# Designing a minibinder against a VRR-NUC domain-containing protein

A tyrosine, next to last in the target sequence, offers a broad aromatic surface beside a strand bearing two isoleucines. The target is a VRR-NUC domain-containing protein from Hyphomicrobiales, and the binder is a helical minibinder of 67 residues.

Target sequence: METRIVNDIPEWRYQAAVIARLHALEDDGYPLTCAGDMNRAKRSRRERMEAKVTGLTAGEPDVRVYVTGGVLLSIEVKTPTGSRSKNQKDRHKKLTDLGFIVITAKAATPEELADEVERIVRSYL

Starting binder: SQEELLRRARELVERGDVEGLRRILREFARKQHEAYDRGDDELGDSFTNSEAGIRFHMLVYRYLRSR

Predicted complex (target, then binder):
Amino acid sequence: METRIVNDIPEWRYQAAVIARLHALEDDGYPLTCAGDMNRAKRSRRERMEAKVTGLTAGEPDVRVYVTGGVLLSIEVKTPTGSRSKNQKDRHKKLTDLGFIVITAKAATPEELADEVERIVRSYL
Amino acid sequence: SQEELLRRARELVERGDVEGLRRILREFARKQHEAYDRGDDELGDSFTNSEAGIRFHMLVYRYLRSR
């Protein structure tokens, strides 16, 4: 008998739901904007070399939200079974040691994650 | 606790103690990492995601930016 939750929904769908929600908030006039990247995208050898030399950084949070008042929220999204890697732990520590806000958010479904991120981000406005 | 750190931050703002605010911000970050280091991810996340953690950051950032 399985005693763990099995998650078949890939992480990119969680990130996509978050980004769509943030875009909707921005379109509705909330004083924020956002950007995301695909730090964990599969890459050819050439693409990995190019990404590395142009600054792709292991552990960098994939979502950033720029909110009114000059505040940056860096957000790491996690699937319900996901945990932070060593690279993420190290990178998050560097960012917070410099005084930046690094948020880790986890939920069972992409829409629940979008709801949770919205709650958090709106609280920073 | 985060609520105690928030209370201390409010006192530092009332005094205009910029150096104290920088120290308490580092203490807040350190406590978050200590929680993660011992595997308490829920507590670690709460430093940025809970009402108290959010209020702490906004209080400190708003004051330091106004300087």

All structures and binding outcomes described here are computed, and none is measured. At the start, binder helix 2 lies against target Arg84, Lys93 and Thr96. Helix 3 meets the strand from Ile101 to Thr104 and the helix carrying Tyr124, while helix 4 covers Ile101 and Tyr124 and reaches nearby loops. Each variant is made from the baseline, the best design so far, and every mutation is in the binder.

1. Our model suggests that D37R + R65A hinders recognition of the target. In helix 4, binder Arg65 hydrogen-bonds to the backbone of target Gly69, which the short alanine hardly reaches. Position 37, in helix 2, has no steady contact as either aspartate or arginine. The lost bond or the charge reversal could be responsible, and the starting design remains the baseline.

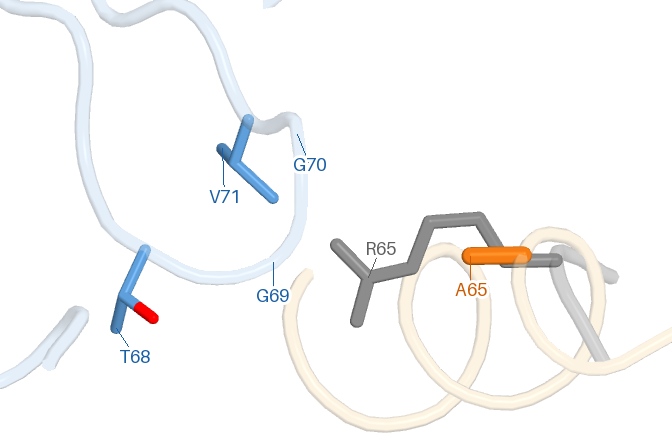
R65A is shown with the old side chain gray, the new one orange, and target Thr68, Gly69, Gly70 and Val71 blue. Here and below, any dashes link polar atoms that lie close in one sampled model; only those that persist from model to model count as bonds in the text.

2. A29E + I54V + R62K is predicted to weaken binding greatly. In the baseline, binder Ala29 rests on target Thr96, Ile54 on target Ser123 and Tyr124, and Arg62 bonds to the backbone of target Leu125. The variant cannot be placed reliably, so its contacts are unknown. Crowding by the larger, charged glutamate is one possible cause. None of the three is kept.

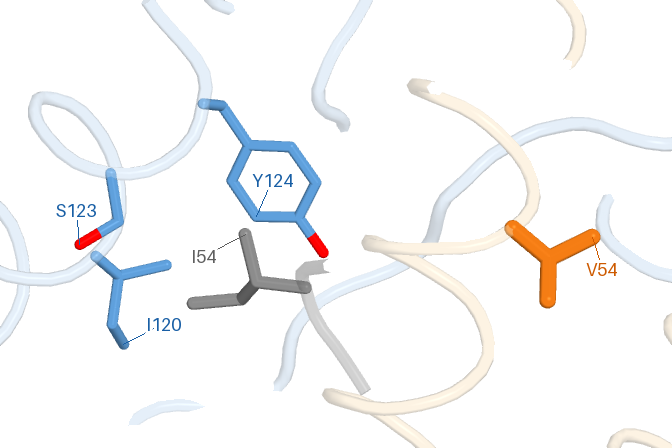
I54V is overlaid on the baseline pose beside target Ile120, Ser123 and Tyr124.

3. Computed against the baseline, Y36E + T48Y + N49Y is strongly negative for binding. Binder Tyr36 originally lies against target Arg84, and Thr48 against target Ile101 and Ile103. Binder Asn49, in helix 3, touches target Ile120 and hydrogen-bonds to the backbone of Thr104. Two aromatic rings may not fit where the small side chains sit, although no dependable bound structure emerges to show this. The variant is discarded.

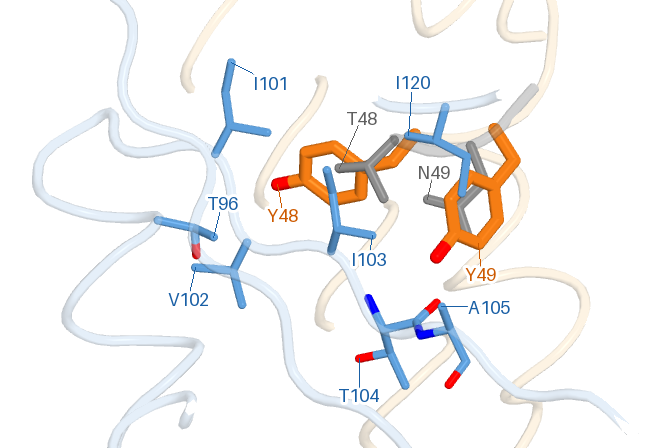
N49Y and T48Y are overlaid on the baseline pose near target Ile101, Ile103, Thr104 and Ile120.

4. Our model suggests that H33F + D45V + N49M severely hinders recognition. Binder His33 hydrogen-bonds to target Thr96, and Asn49 to the backbone of target Thr104, a residue that binder Asp45 only grazes. Phenylalanine and methionine lack the polar groups that make those bonds, which may explain why the variant finds no convincing placement. The baseline stands.

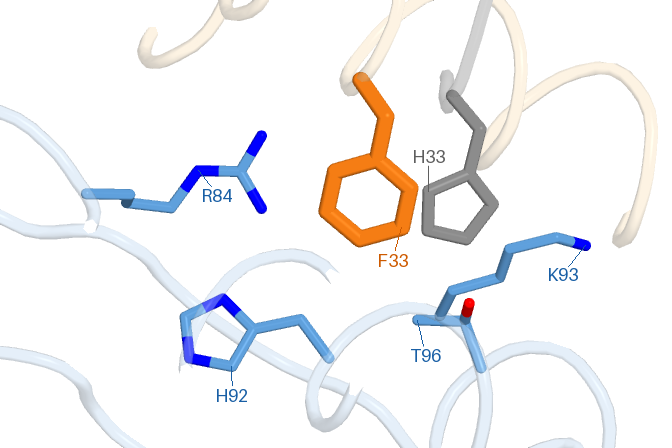
H33F is shown with target Arg84, His92, Lys93 and Thr96.

5. H57Y is predicted to improve binding. This helix 4 position lies against target Ile101 both before and after the mutation. The larger tyrosine ring plausibly covers the hydrophobic isoleucine better than the more polar histidine does. Because nothing else is mutated, the gain belongs to Tyr57, and this variant becomes the baseline.

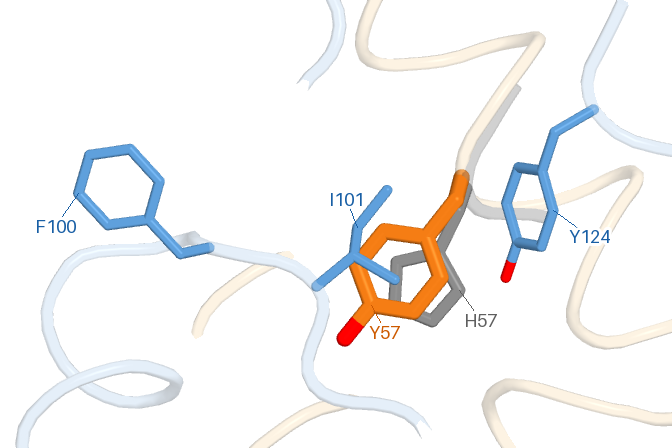
H57Y is shown with target Phe100, Ile101 and Tyr124.

6. Computed against the new baseline, Y61I + R65Y is negative for binding. Binder Tyr61 contacts target Val71 and Ile101 and bonds to the backbone of Gly99, whereas isoleucine only brushes Val71 and Gly99. Binder Arg65, which in this baseline bonds to the backbone of target Gly70, gives way to a tyrosine with no stable partner. Helix 4 appears to lose its hold on two loops, and both mutations are dropped.

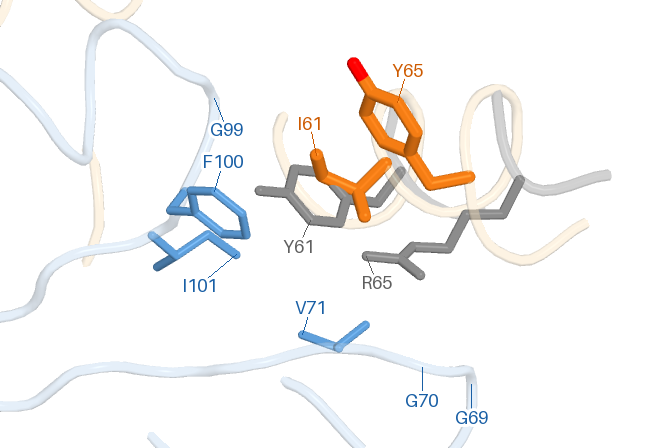
Y61I and R65Y are shown with target Gly70, Val71, Gly99 and Ile101.

7. Our model suggests that G16R + H33N leaves recognition about the same. Binder position 16 lies in a loop and engages the target in neither form. Binder Asn33 keeps the histidine's contact with target Lys93 and its hydrogen bond to Thr96, though it loses the packing against Thr96. An amide seems able to do the ring's polar job. The baseline is unchanged.

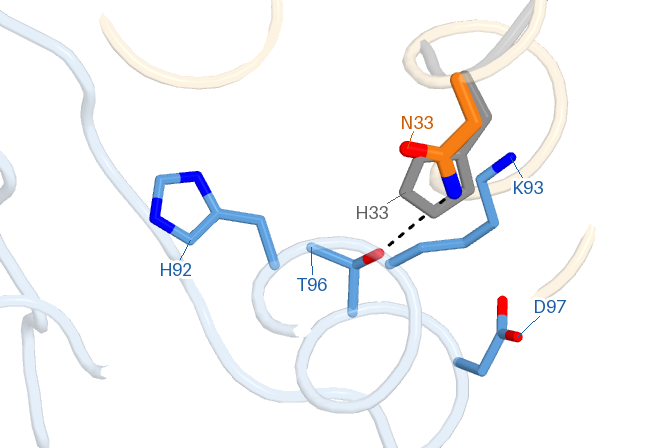
H33N is shown with target His92, Lys93, Thr96 and Asp97.

8. Y57H + R62M is predicted to weaken binding. Binder His57 still touches target Ile101, but restoring it undoes an earlier gain. Binder Met62 cannot supply arginine's hydrogen bond to the backbone of target Leu125. Both changes may contribute, and a regained bond from binder Arg65 to target Gly69 does not offset them. Neither mutation is kept.

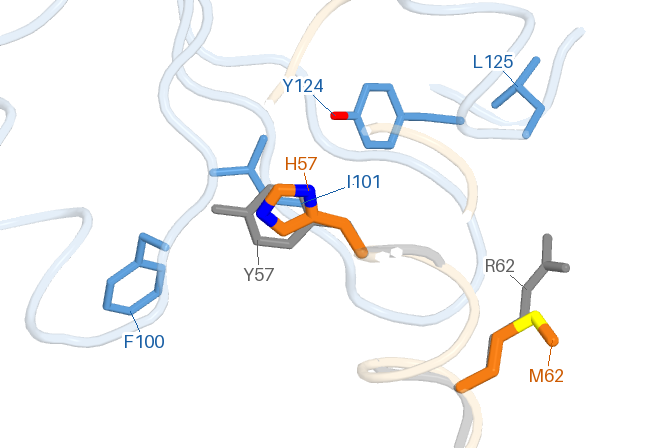
Y57H and R62M are shown with target Phe100, Ile101, Tyr124 and Leu125.

9. Computed against the baseline, H33N alone is essentially flat for binding. The asparagine again lies against target Lys93 and hydrogen-bonds to Thr96. With no second mutation to mask its effect, the comparison indicates that the histidine ring is dispensable in this background. The baseline retains His33.

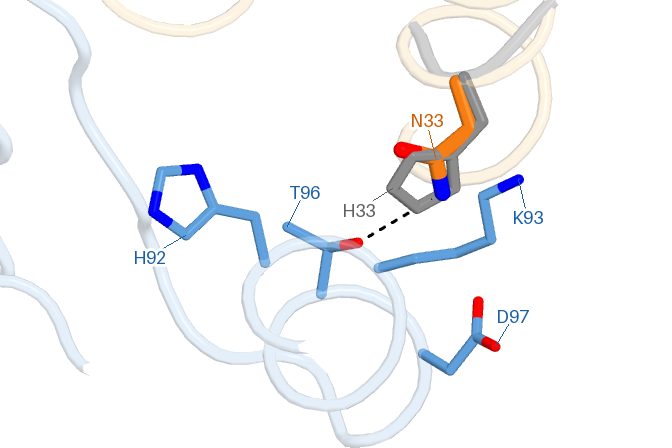
H33N is drawn beside target Lys93 and Thr96, with His92 and Asp97.

10. Our model suggests that H33Q + D45I + N49I severely hinders recognition. The baseline has hydrogen bonds from binder His33 to target Thr96 and from binder Asn49 to the target Thr104 backbone, but the variant yields no trustworthy complex and is rejected. All three replacements of Asn49 so far accompany large losses. Its small amide may be hard to replace, although other mutations are present each time.

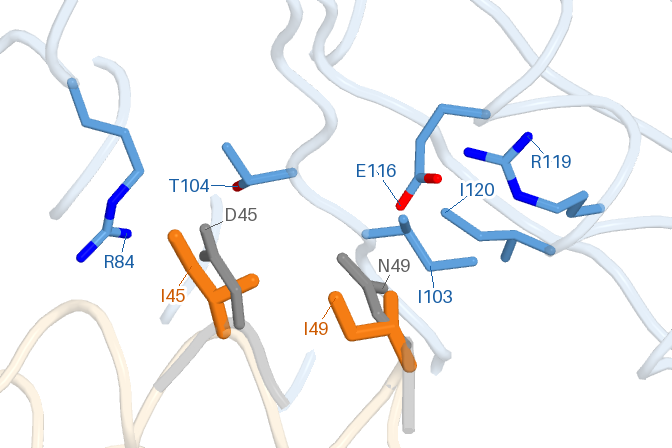
N49I and D45I are shown with target Ile103, Thr104, Arg119 and Ile120.

11. Y36N + I54V + R65K is expected to weaken binding. Binder Asn36 still meets target Arg84, and Val54 still meets target Ser123 and Tyr124, but both offer less surface. Binder Lys65 touches target Gly69 without arginine's backbone bond to Gly70. New contacts from binder Leu25 to target Gly99 and binder Gln32 to target Val102 apparently fail to compensate, so the baseline stays.

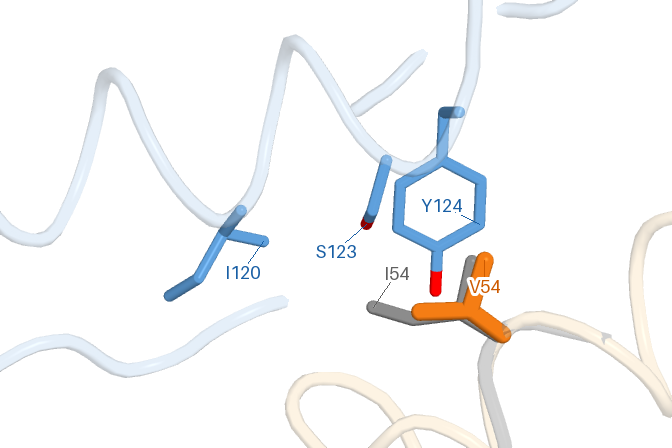
I54V is shown with target Ile120, Ser123 and Tyr124.

12. Computed against the baseline, R15A + Q32R + M58V is strongly negative for binding. Beforehand, binder Arg15 has no steady partner, Gln32 skims target Thr96 and Val102, and Met58 rests on target Tyr124. The variant's position on the target is too uncertain for contacts to explain the loss. A bulky positive side chain near target Lys93 is one possibility. The set is discarded.

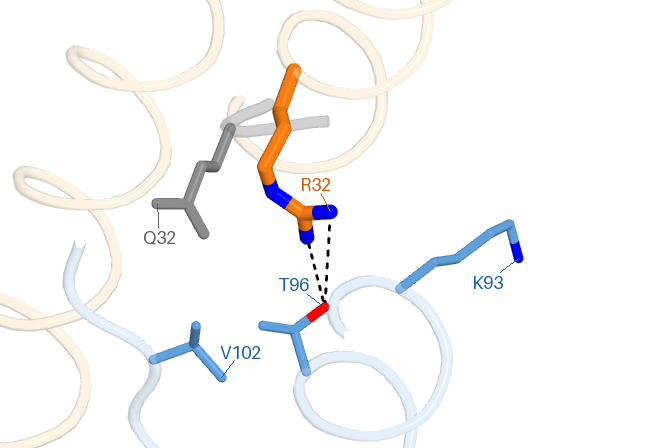
Q32R is shown with target Lys93, Thr96 and Val102.

13. Our model suggests that Q2I + D45M + Y61K enhances recognition. Binder Met45 settles against target Thr104, which aspartate scarcely reached. Binder Lys61 gives up target Val71 but preserves the Gly99 backbone bond and the Ile101 contact, as suits an amine on a long hydrocarbon stem. Binder Arg65 shifts from target Gly70 to Gly69, and position 2 stays out of contact. The added packing is a plausible cause, though it is not isolated here. All three mutations enter the baseline.

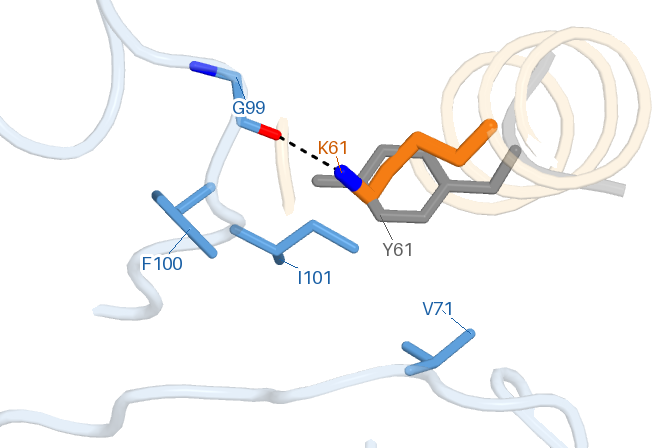
Y61K is shown with target Val71, Gly99, Phe100 and Ile101.

14. H33N + M58V is predicted to improve binding. Binder Asn33 maintains the contacts with target Lys93 and Thr96, while Val58 keeps target Tyr124 and releases Val71. Binder Ile54 now reaches target Ile120, and binder Tyr57 reaches target Tyr124, so the smaller valine may let helix 4 sit closer. The earlier neutrality of H33N fits this reading, although the background has changed. The result also suggests that M58V need not have caused the loss in variant 12. Both mutations are carried forward.

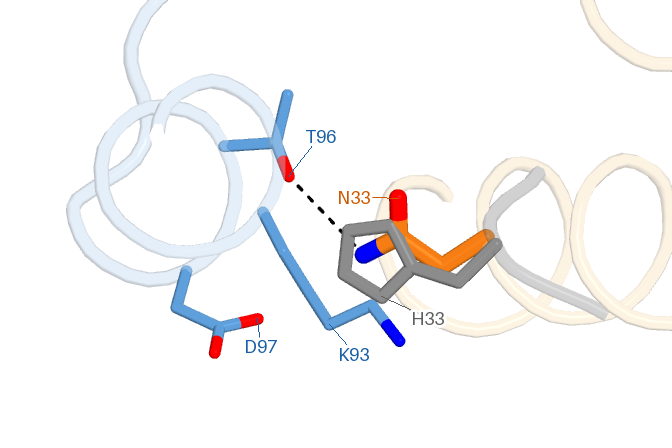
H33N is shown with target Lys93, Thr96 and Asp97.

15. Computed against this baseline, R15A + R65A + R67Q is roughly flat for binding. Binder positions 15 and 67 make no lasting contact before or after. Binder Ala65 loses both the packing and the backbone bond at target Gly69, with little apparent cost. That bond therefore seems optional here, which casts suspicion on D37R in variant 1. The baseline keeps all three arginines.

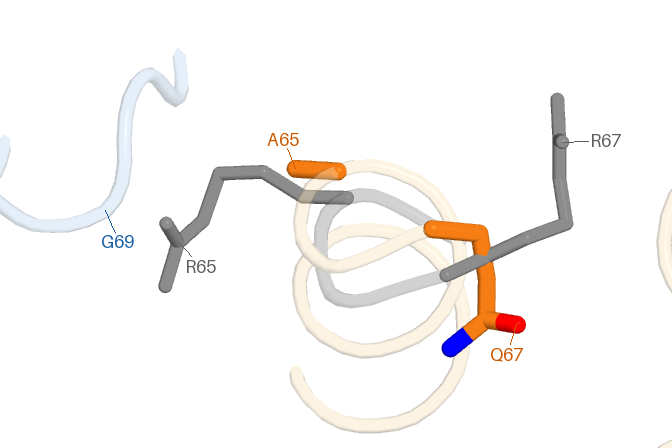
R65A and R67Q are shown with target Gly69.

16. Our model suggests that M45E hinders recognition. Methionine lies against target Thr104, whereas glutamate, like the original aspartate, makes only glancing contact. Binder Asn33 also switches its hydrogen bond from target Thr96 to Asp97. A flexible nonpolar side chain probably suits this patch better than a carboxylate, which is costly to remove from water. Met45 is retained.

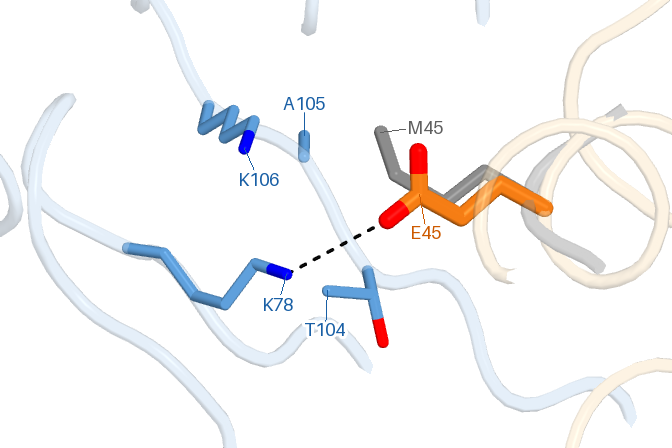
M45E is shown with target Lys78, Thr104, Ala105 and Lys106.

17. R62E is predicted to weaken binding greatly. Binder Arg62 donates a hydrogen bond to the backbone of target Leu125, and glutamate forms no steady contact in its place. Leu125 ends the modelled target chain, so an acidic side chain may be repelled by the terminal oxygens as well as losing the bond. The mutation is rejected.

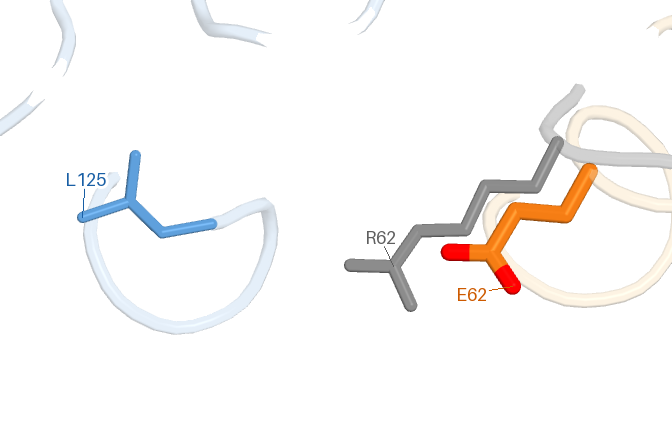
R62E is shown with target Leu125.

18. Computed against the baseline, R62H is negative for binding. Histidine also loses the bond to target Leu125, probably because it is too short. It is mostly uncharged, and its milder penalty fits the idea that glutamate adds repulsion to the loss of contact. Binder Arg62 stays.

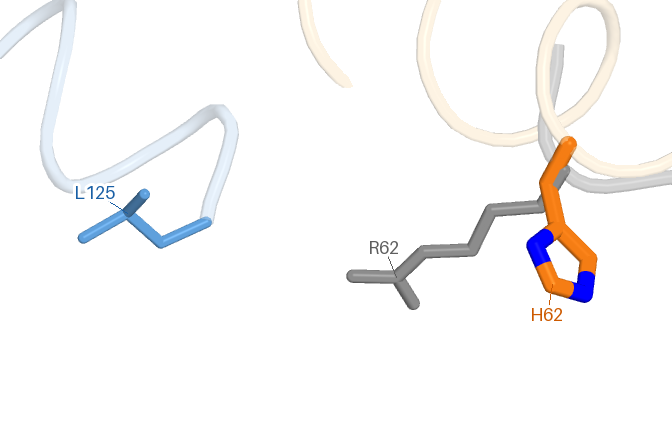
R62H is shown with target Leu125.

The best design overall is variant 14, which carries Q2I + H33N + D45M + H57Y + M58V + Y61K. It is predicted to bind far better than the starting design, and its interface is modelled with confidence.

Final binder: SIEELLRRARELVERGDVEGLRRILREFARKQNEAYDRGDDELGMSFTNSEAGIRFYVLVKRYLRSR

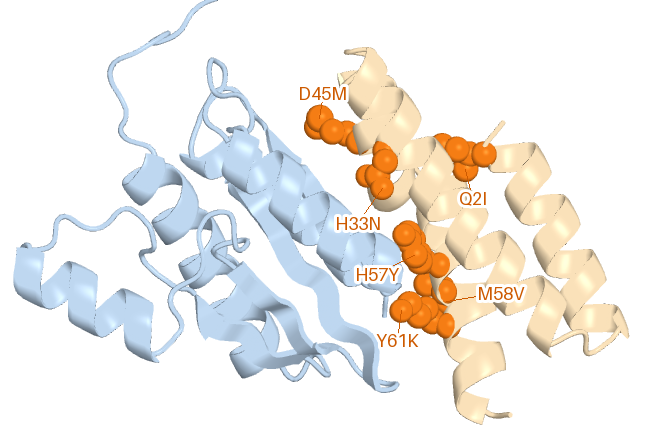
The final complex is shown with the target pale blue, the binder pale orange, and side chains that differ from the start as orange spheres.

For this target, the predictions favor a binder that covers the hydrophobic surface formed by Ile101, Ile103, Ile120 and Tyr124. Binder Thr48, Ile54, Tyr57 and Val58 do this together, with tyrosine preferred to histidine at 57 and a compact side chain sufficient at 58. Beside target Thr104, methionine is favored over an acidic residue at binder position 45.

Around that surface, the predictions favor hydrogen-bond donors that reach the target backbone. The clearest case is the long, positive binder Arg62 at target Leu125. Binder Asn49 at target Thr104, and lysine or tyrosine at position 61 facing target Gly99, have support only from combined mutations, while binder Arg65 appears dispensable. On helix 2, histidine or asparagine at 33 serves target Thr96, and Asp37 forms a salt bridge with target Lys93 in the final model.

The changes most clearly disfavored are glutamate or histidine at binder position 62 and glutamate at 45. With less certainty, the predictions also argue against bulky or nonpolar replacements at 49, a large ring at 48, glutamate at 29, loss of the ring at 36, and arginine at 32 or 37.